# Nanobody mutations at the surface of a DUF4307 protein

The target was a DUF4307 domain-containing protein from Actinomycetes.

Target sequence: MSTMAQRGAVTWRLILATASAIGVVSVTAWYFFGQSEPTPWNKPARVDGAVVQLTYTGSECRDGARADVDEDPKRVTITVRETVRAMSCSDVGVSYDIHVRLDAPLGDRELVDGACQMPKYAHYIVCGQNKTTVEPISR

Starting nanobody, numbered sequentially: QVQLQESGGGLVEAGGSLRLSCLGSGLILSRYEMGWFRQAPGKEREFVASIDGGISRTNYADSVKGRFTISRDNAKNTVYLQMSSLKPEDTAVYYCAGQRFRKPAVWGQGTQVTVSS

Folding the sequences together gives this model.
Amino acid sequence: MSTMAQRGAVTWRLILATASAIGVVSVTAWYFFGQSEPTPWNKPARVDGAVVQLTYTGSECRDGARADVDEDPKRVTITVRETVRAMSCSDVGVSYDIHVRLDAPLGDRELVDGACQMPKYAHYIVCGQNKTTVEPISR
Amino acid sequence: QVQLQESGGGLVEAGGSLRLSCLGSGLILSRYEMGWFRQAPGKEREFVASIDGGISRTNYADSVKGRFTISRDNAKNTVYLQMSSLKPEDTAVYYCAGQRFRKPAVWGQGTQVTVSS
């Protein structure tokens, strides 16, 4: 009787701890890795030193966005990724802002839209230039 | 049925000006990102200018910046390309294109621009 009660209490605590850990990992993974899609950003980008201000046209059902940055000595590639968890949404585009801080000032490096390098998006009007046009951030 | 119709092309001397027009038919162009592209003989189509559907943000190819201006008149459902300081290398067929969010682009038939030296 006491052996079954002690096993029940320990097993229940391990089940609760395991279920909680799985729950946290699952929610975290879904939040960060679920249903993200690259999206081309609008040109020109606005730049002040190491700060890049972008806008892009995204879903009105957007849950979030992030910018993936790859910096090389000659090039900075920024890929905006949008998360939309809704199963369906209208095809109405909405303008969103996203701010990106680089590890070093942009300088003379080429700024590239990573989404425009993907075949699915390469034919978008916003991907029409080989190099991204930049403008200073208005003060 | 033609949904985008370019006009205003022609022959012009170097240093001259032309204004291209792109009329929407059955499309509300204020809801589209609009662009001008050009294709010279034996070359790939290249970007010239674009204007956003919402806030009228413009973008230009480096080769035309300062010389060309894209604009729109929503009341006339028309997008314009004002071309100034034209050069022989601007000679091409000019195409208007429109794109809604996550839809394929719609293209016009093109209008010829010829710049004589």

All structures and binding outcomes described here came from computational prediction, not measurement.

## CDR3 and the pocket around target I125

Predicted binding worsened sharply with D52→N/Q99→L/F101→W. In CDR3, L99 still touched target I125 but could not make glutamine's hydrogen bond to its backbone. The larger W101 left target T57 and G93 and reached E82 and V84, while N52 in CDR2 made only glancing contact. The pose shifted, and binder R102 lost its salt bridge to target E82. New contacts from CDR1 apparently did not compensate.

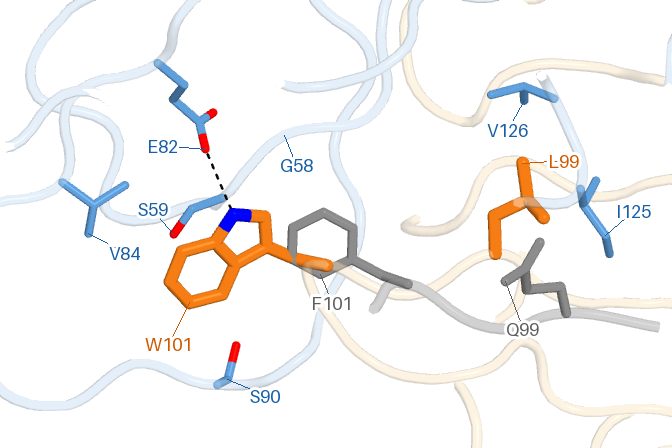
F101→W and Q99→L near target G58, S59, E82 and I125, with old side chains in gray, new ones in orange and target residues in blue. In every panel, a dashed line is a polar contact in that particular model; a bond that most other predictions lack is treated as absent in the text.

E33→Y/G98→K was predicted to bind far more weakly than the parent, still the starting design. In CDR1, Y33 kept the contact with target I125 and added N42 and V126, while K98 only brushed I125. However, binder F101 came off target T57 and G93, and binder R57 lost its hydrogen bond to target T55. The added bulk may have displaced the neighboring loops.

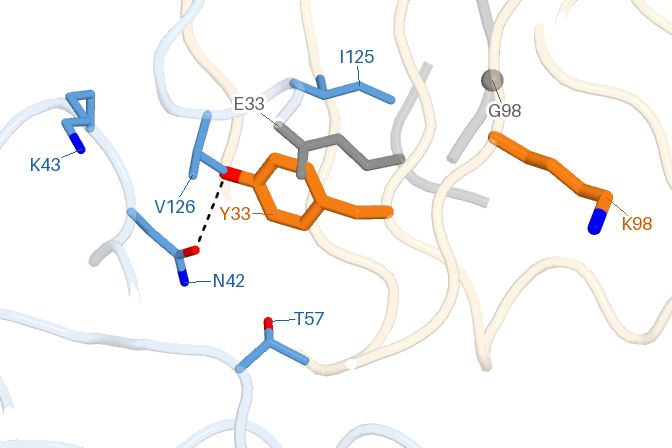
E33→Y and G98→K beside target N42, I125 and V126.

For N59→F/Q99→L/R102→L, the computed direction was steeply downward, and no reliable pose emerged. In the parent, N59 in CDR2 hydrogen-bonded to target Q129 and T133, Q99 bonded to the I125 backbone, and R102 paired with E82. The hydrophobic replacements could make none of these bonds.

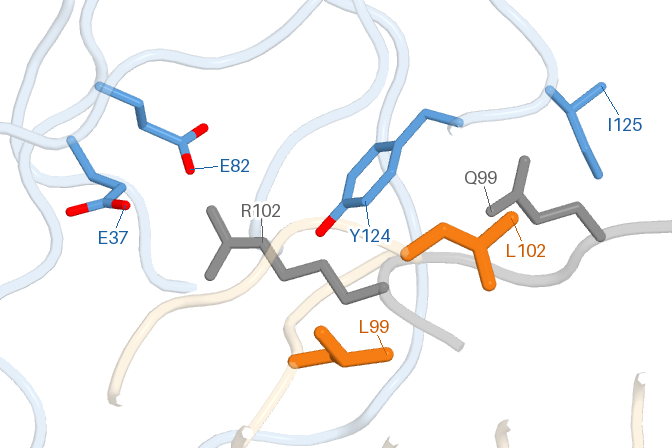
R102→L and Q99→L with target E37, E82, Y124 and I125.

## CDR2 and its neighbors at target N42 to R46

The mutant E33→N/R57→Y was classed as lowering predicted affinity. Y57 preserved arginine's packing on target N42 and T55 and removed a positive charge near target R46, but the hydrogen bond to T55 disappeared. The shorter N33 only grazed target I125, and binder F101 lost D91 and G93. Any relief of charge repulsion seemed to be outweighed.

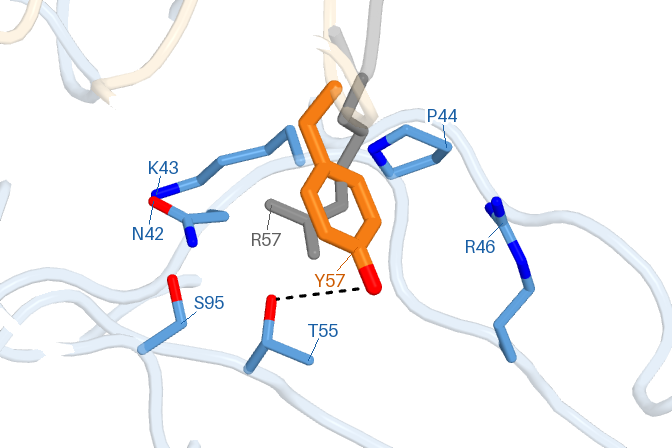
R57→Y among target N42, P44, R46 and T55.

G35→M/R57→L/N59→Y was expected to bind much less well than the parent and could not be placed confidently. Leucine could not reproduce the bond from binder R57 to target T55, and tyrosine was a bulky substitute for N59. G35 lay just beside target I125, where methionine may have had no room.

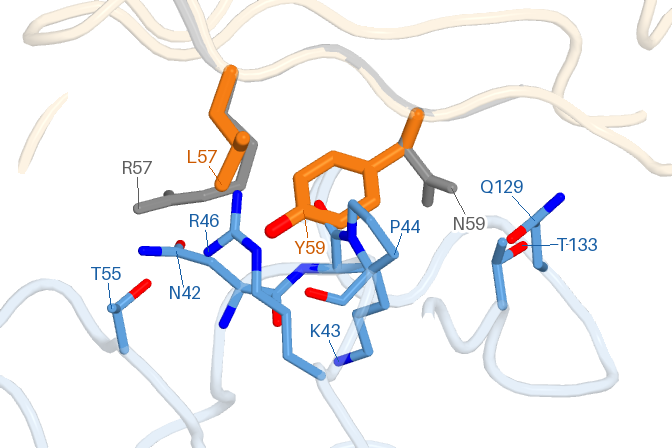
N59→Y and R57→L, overlaid on the parent's pose, near target K43, T55, Q129 and T133.

Modelled binding also fell steeply with G35→R/G98→A, again without a dependable pose. Both glycines had lightly touched target I125. They probably left space for that side chain, and a long, charged arginine would be particularly hard to bury there.

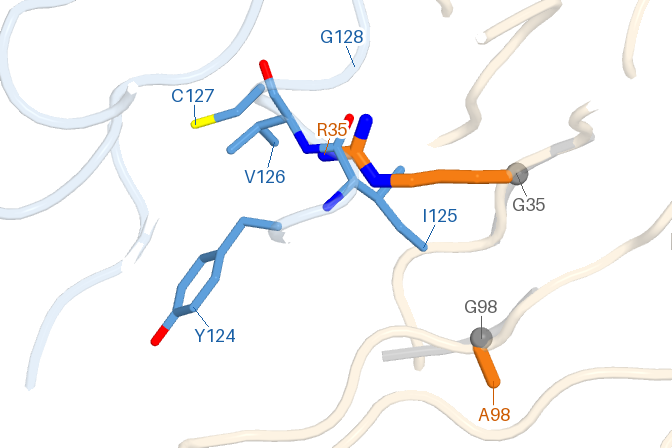
G35→R and G98→A, overlaid on the parent's pose, around target Y124, I125 and V126.

T58→D/R102→H was predicted to reduce affinity. Histidine, shorter and mostly neutral, gave up arginine's contact with target E37 and salt bridge to E82, and only skimmed Y124. Binder position 58 remained at the fringe of target K43 and P44, but neighboring R57 lost its bond to T55. Either mutation could have been responsible.

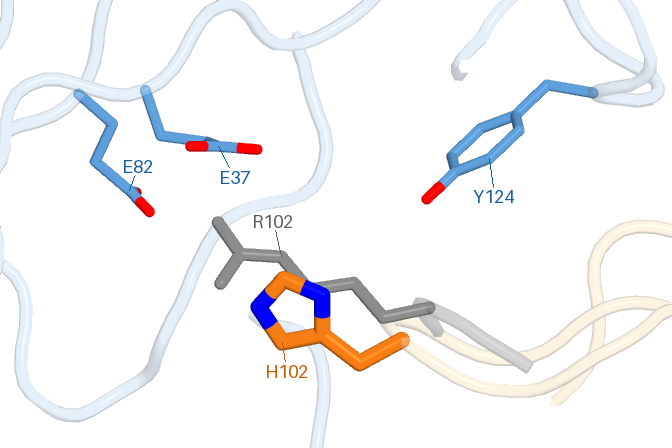
R102→H with target E37, E82 and Y124.

With E33→D/N59→K/G98→A, predicted binding went down. K59 made neither of asparagine's hydrogen bonds and put a positive charge near target K43. Aspartate, one carbon shorter than glutamate, hardly reached target I125, and A98 added no firm contact. Binder R57 also let go of target N42 and T55's hydrogen bond.

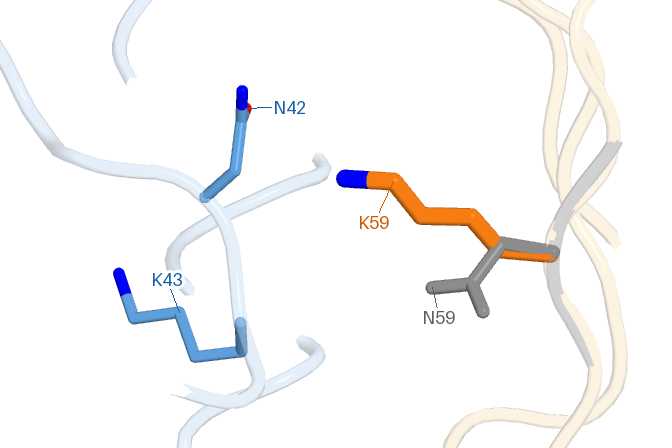
N59→K near target N42 and K43, with the parent overlaid on the mutant's pose.

## CDR1 and CDR2 along target T57

L29→S/D52→N was rated as enhancing predicted affinity and became the parent. Position 29 had no steady target contact in either form, whereas N52 now lightly touched target N42 and T57. Binder E33 gained target V126 and A97 gained I125, although R57 left N42 and F101 left D91. An uncharged amide may have suited this polar patch better than aspartate, but the direct contacts were too faint to establish that.

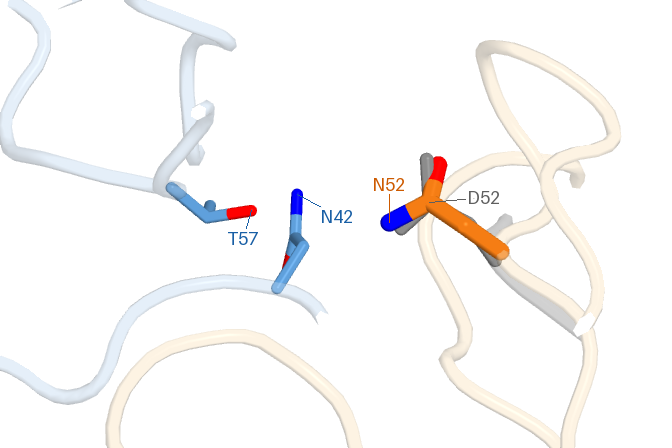
D52→N beside target N42 and T57.

Y32→V/G54→I/K103→Q was likely to bind better than that parent, according to the model, and was carried forward. Positions 32 and 54 had made no steady contact. Now V32 rested on target T57, and I54 covered T57, G93 and V94. Q103 surrendered lysine's salt bridge with target D91, while binder F101 regained contact there. The branched hydrophobic side chains plausibly paid off by burying more of the target's strand surface.

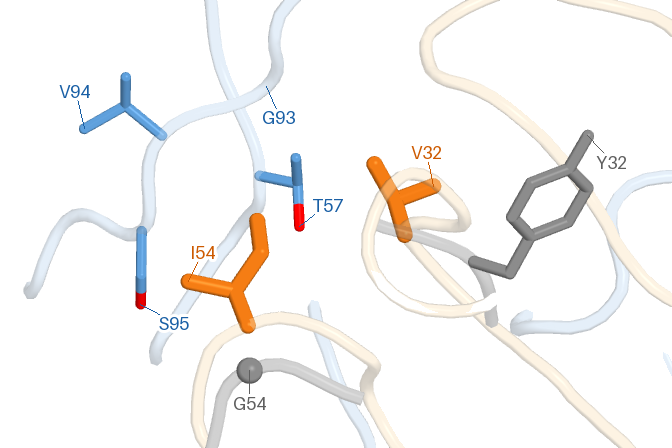
G54→I and Y32→V against target T57, G93 and V94.

Predicted binding dropped heavily with I55→Q/R57→Q/Q99→L, and the model found no convincing pose. In the parent, I55 lay against target T55, and R57 against target P44 and R46. Glutamine was more polar than the first and shorter than the second, while L99 again removed the group that bonded to the I125 backbone.

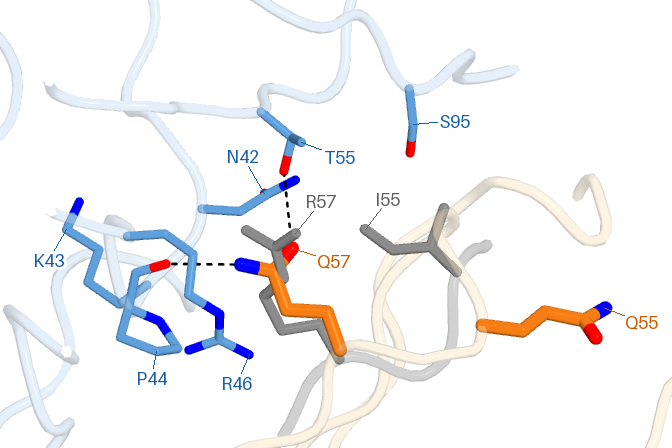
R57→Q and I55→Q near target P44, R46, T55 and S95.

R57→K/T58→K/N59→Y was predicted to weaken binding greatly. Neither lysine held a steady contact, perhaps because target K43 and R46 made the area unwelcoming to them. Y59 bonded to the K43 backbone but lost asparagine's link to T133. Further away, binder I54 slipped off target T57 and E33 off V126.

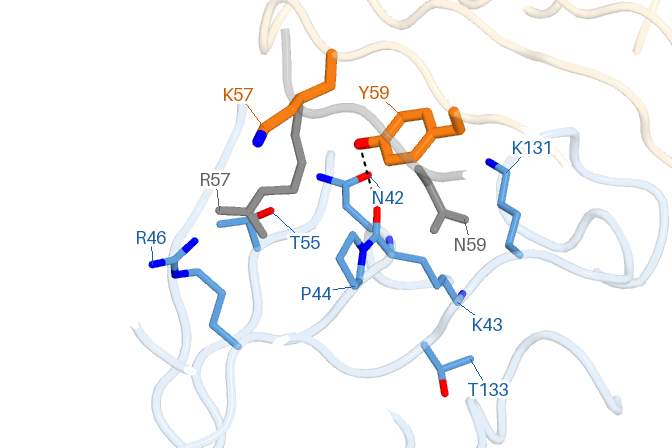
N59→Y and R57→K near target K43, P44, R46 and T133.

The computed trend for R57→K/F101→Y was strongly downward, though both mutations were conservative. K57 kept the unfavorable charge near target R46 without arginine's packing. Y101 gained hydrogen bonds to target E82 and the S59 backbone but lost D91 and V92, and binder I54 again left target T57. The hydroxyl may have drawn the ring out of position.

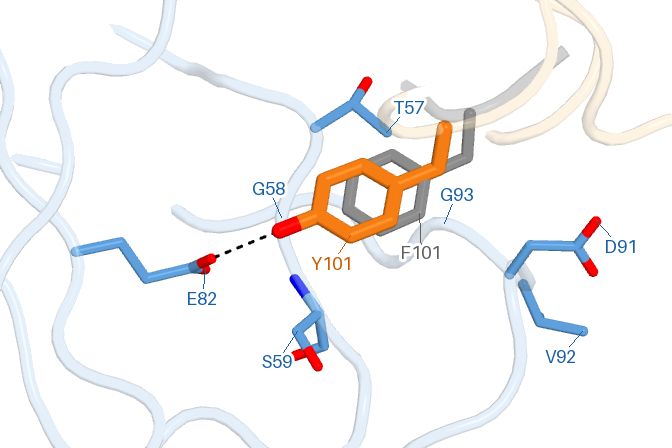
F101→Y among target T57, G58, S59, E82, D91 and V92.

## The CDR2 backbone and the polar contacts

G53→L/T58→P was classed as raising predicted affinity and became the parent. Its own contacts did not explain this: L53 had no steady partner, and P58 only brushed target K43 and P44, as threonine had. Replacing a glycine and adding a proline both restrict a backbone, so CDR2 may have been held in a better shape. Consistent with that, binder R57 now hydrogen-bonded to target T55 and the P44 backbone and formed a salt bridge with E135.

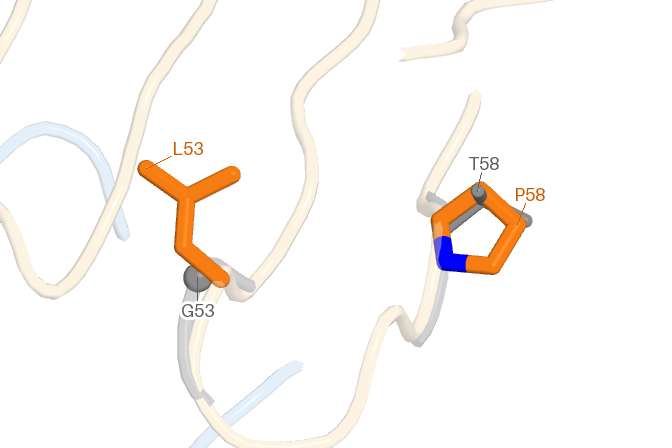
T58→P and G53→L, with no target residue close enough to be drawn.

G35→P/N59→Q/R102→Y was expected to fall far short of the parent and gave no trustworthy pose. Proline may have distorted the binder strand beside target I125. Q59 kept an amide but on a longer arm, possibly overshooting target Q129 and T133, and Y102 could not replace the salt bridges to E37 and E82.

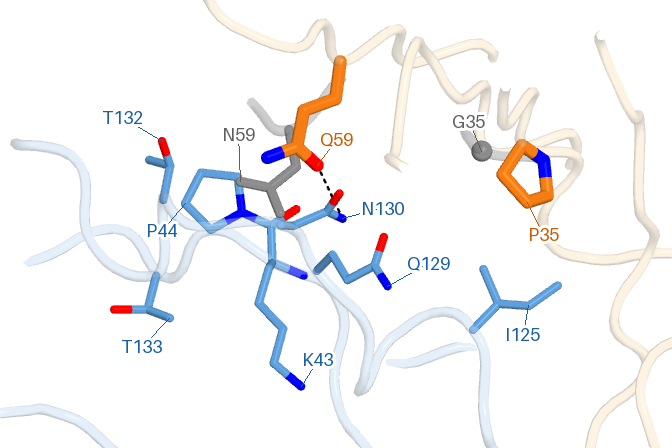
N59→Q and G35→P with target K43, I125, Q129 and T133.

Modelled binding deteriorated severely with E33→G/N59→R/Q99→R, leaving the pose unresolved. Glycine removed the side chain that had lain across target I125 and V126. The arginines replaced two compact hydrogen-bonding amides with long cations, one next to target K43 and the other against Y124 and I125.

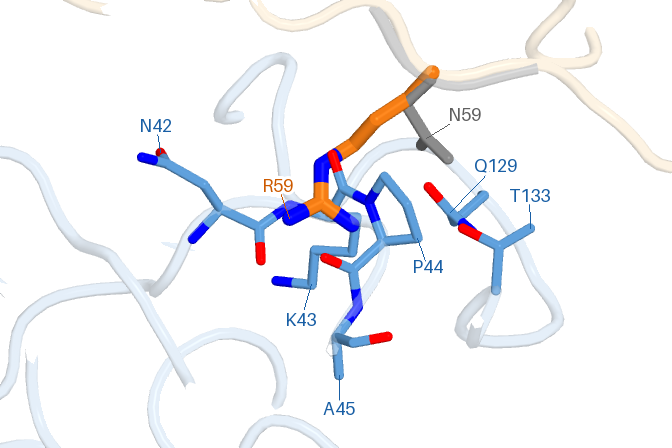
N59→R, overlaid on the parent's pose, near target K43, P44, Q129 and T133.

R57→N/R102→G was predicted to roughly preserve affinity, and the parent was retained. N57 only grazed target K43, P44 and R46, and G102 lost the salt bridges to E37 and E82. Binder K65 took over the pairing with target E135, which may have compensated, along with reduced repulsion from R46. Despite their many contacts, the two arginines were therefore replaceable together in this background.

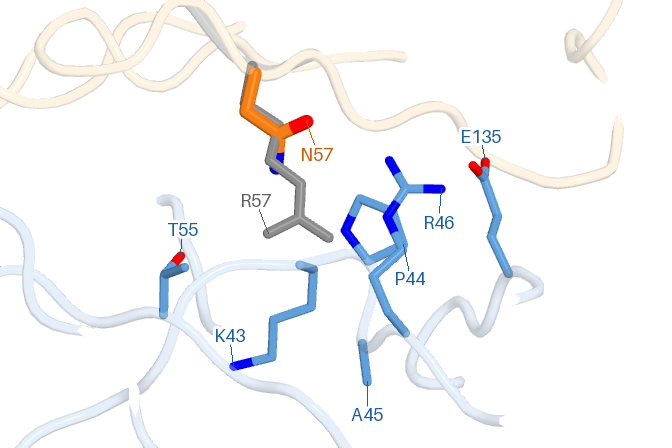
R57→N near target K43, P44, R46, T55 and E135.

For N59→R/Q99→T, predicted binding headed far downward. R59 reached the backbone of target I125 but abandoned Q129 and T133. The shorter T99 touched only Y124, losing both the packing and the hydrogen bond at I125. CDR2 loosened too, with binder I54 leaving target V94 and R57 losing its P44 bond and R46 packing.

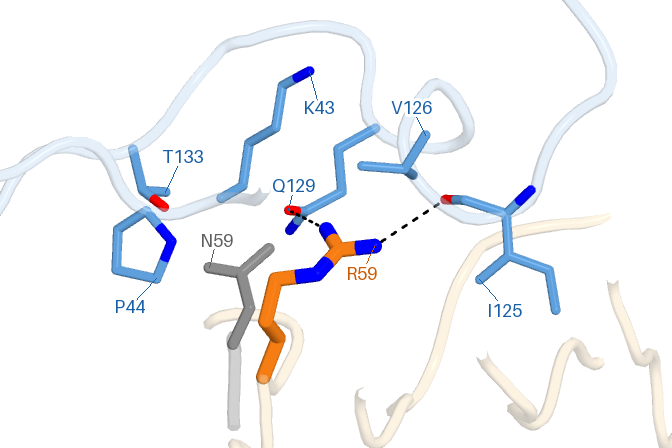
N59→R among target K43, I125, Q129 and T133.

## The assembled interface

The best design carried L29→S/Y32→V/D52→N/G53→L/G54→I/T58→P/K103→Q. It was predicted to bind far better than the starting nanobody, with a confidently modelled interface.

Final sequence: QVQLQESGGGLVEAGGSLRLSCLGSGLISSRVEMGWFRQAPGKEREFVASINLIISRPNYADSVKGRFTISRDNAKNTVYLQMSSLKPEDTAVYYCAGQRFRQPAVWGQGTQVTVSS

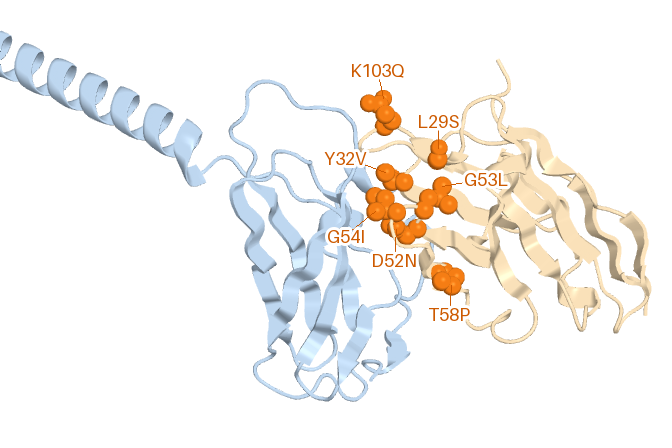
The whole final complex, with the target in pale blue, the binder in pale orange and side chains that differ from the start as orange spheres.

The predictions favored a close fit around target I125, supplied by binder E33, F37, A97 and Q99, with glycine at 35 and 98. They also favored keeping two amides: binder Q99 for the I125 backbone and N59 for target Q129 and T133. Every mutant that altered 33, 35, 59, 98 or 99 fared worse, although no mutation was tested alone.

On the patch formed by target T57, G93 and V94, the model preferred hydrophobic cover from binder V32, I54 and F101, with N52 hydrogen-bonding to target N42 and T57. The favored CDR2 also contained L53 and P58, possibly for their effect on its shape. Binder R100 and R102 met target D91, E37 and E82, and R57 reached E135, but the arginines at 57 and 102 appeared negotiable.

The predictions argued against bulk beside target I125, long cations or aromatics at binder 59, lysine at 57, and tyrosine or tryptophan at 101. Overall, they favored leaving the core contacts intact and adding packing and loop restraint at positions that had scarcely touched the target.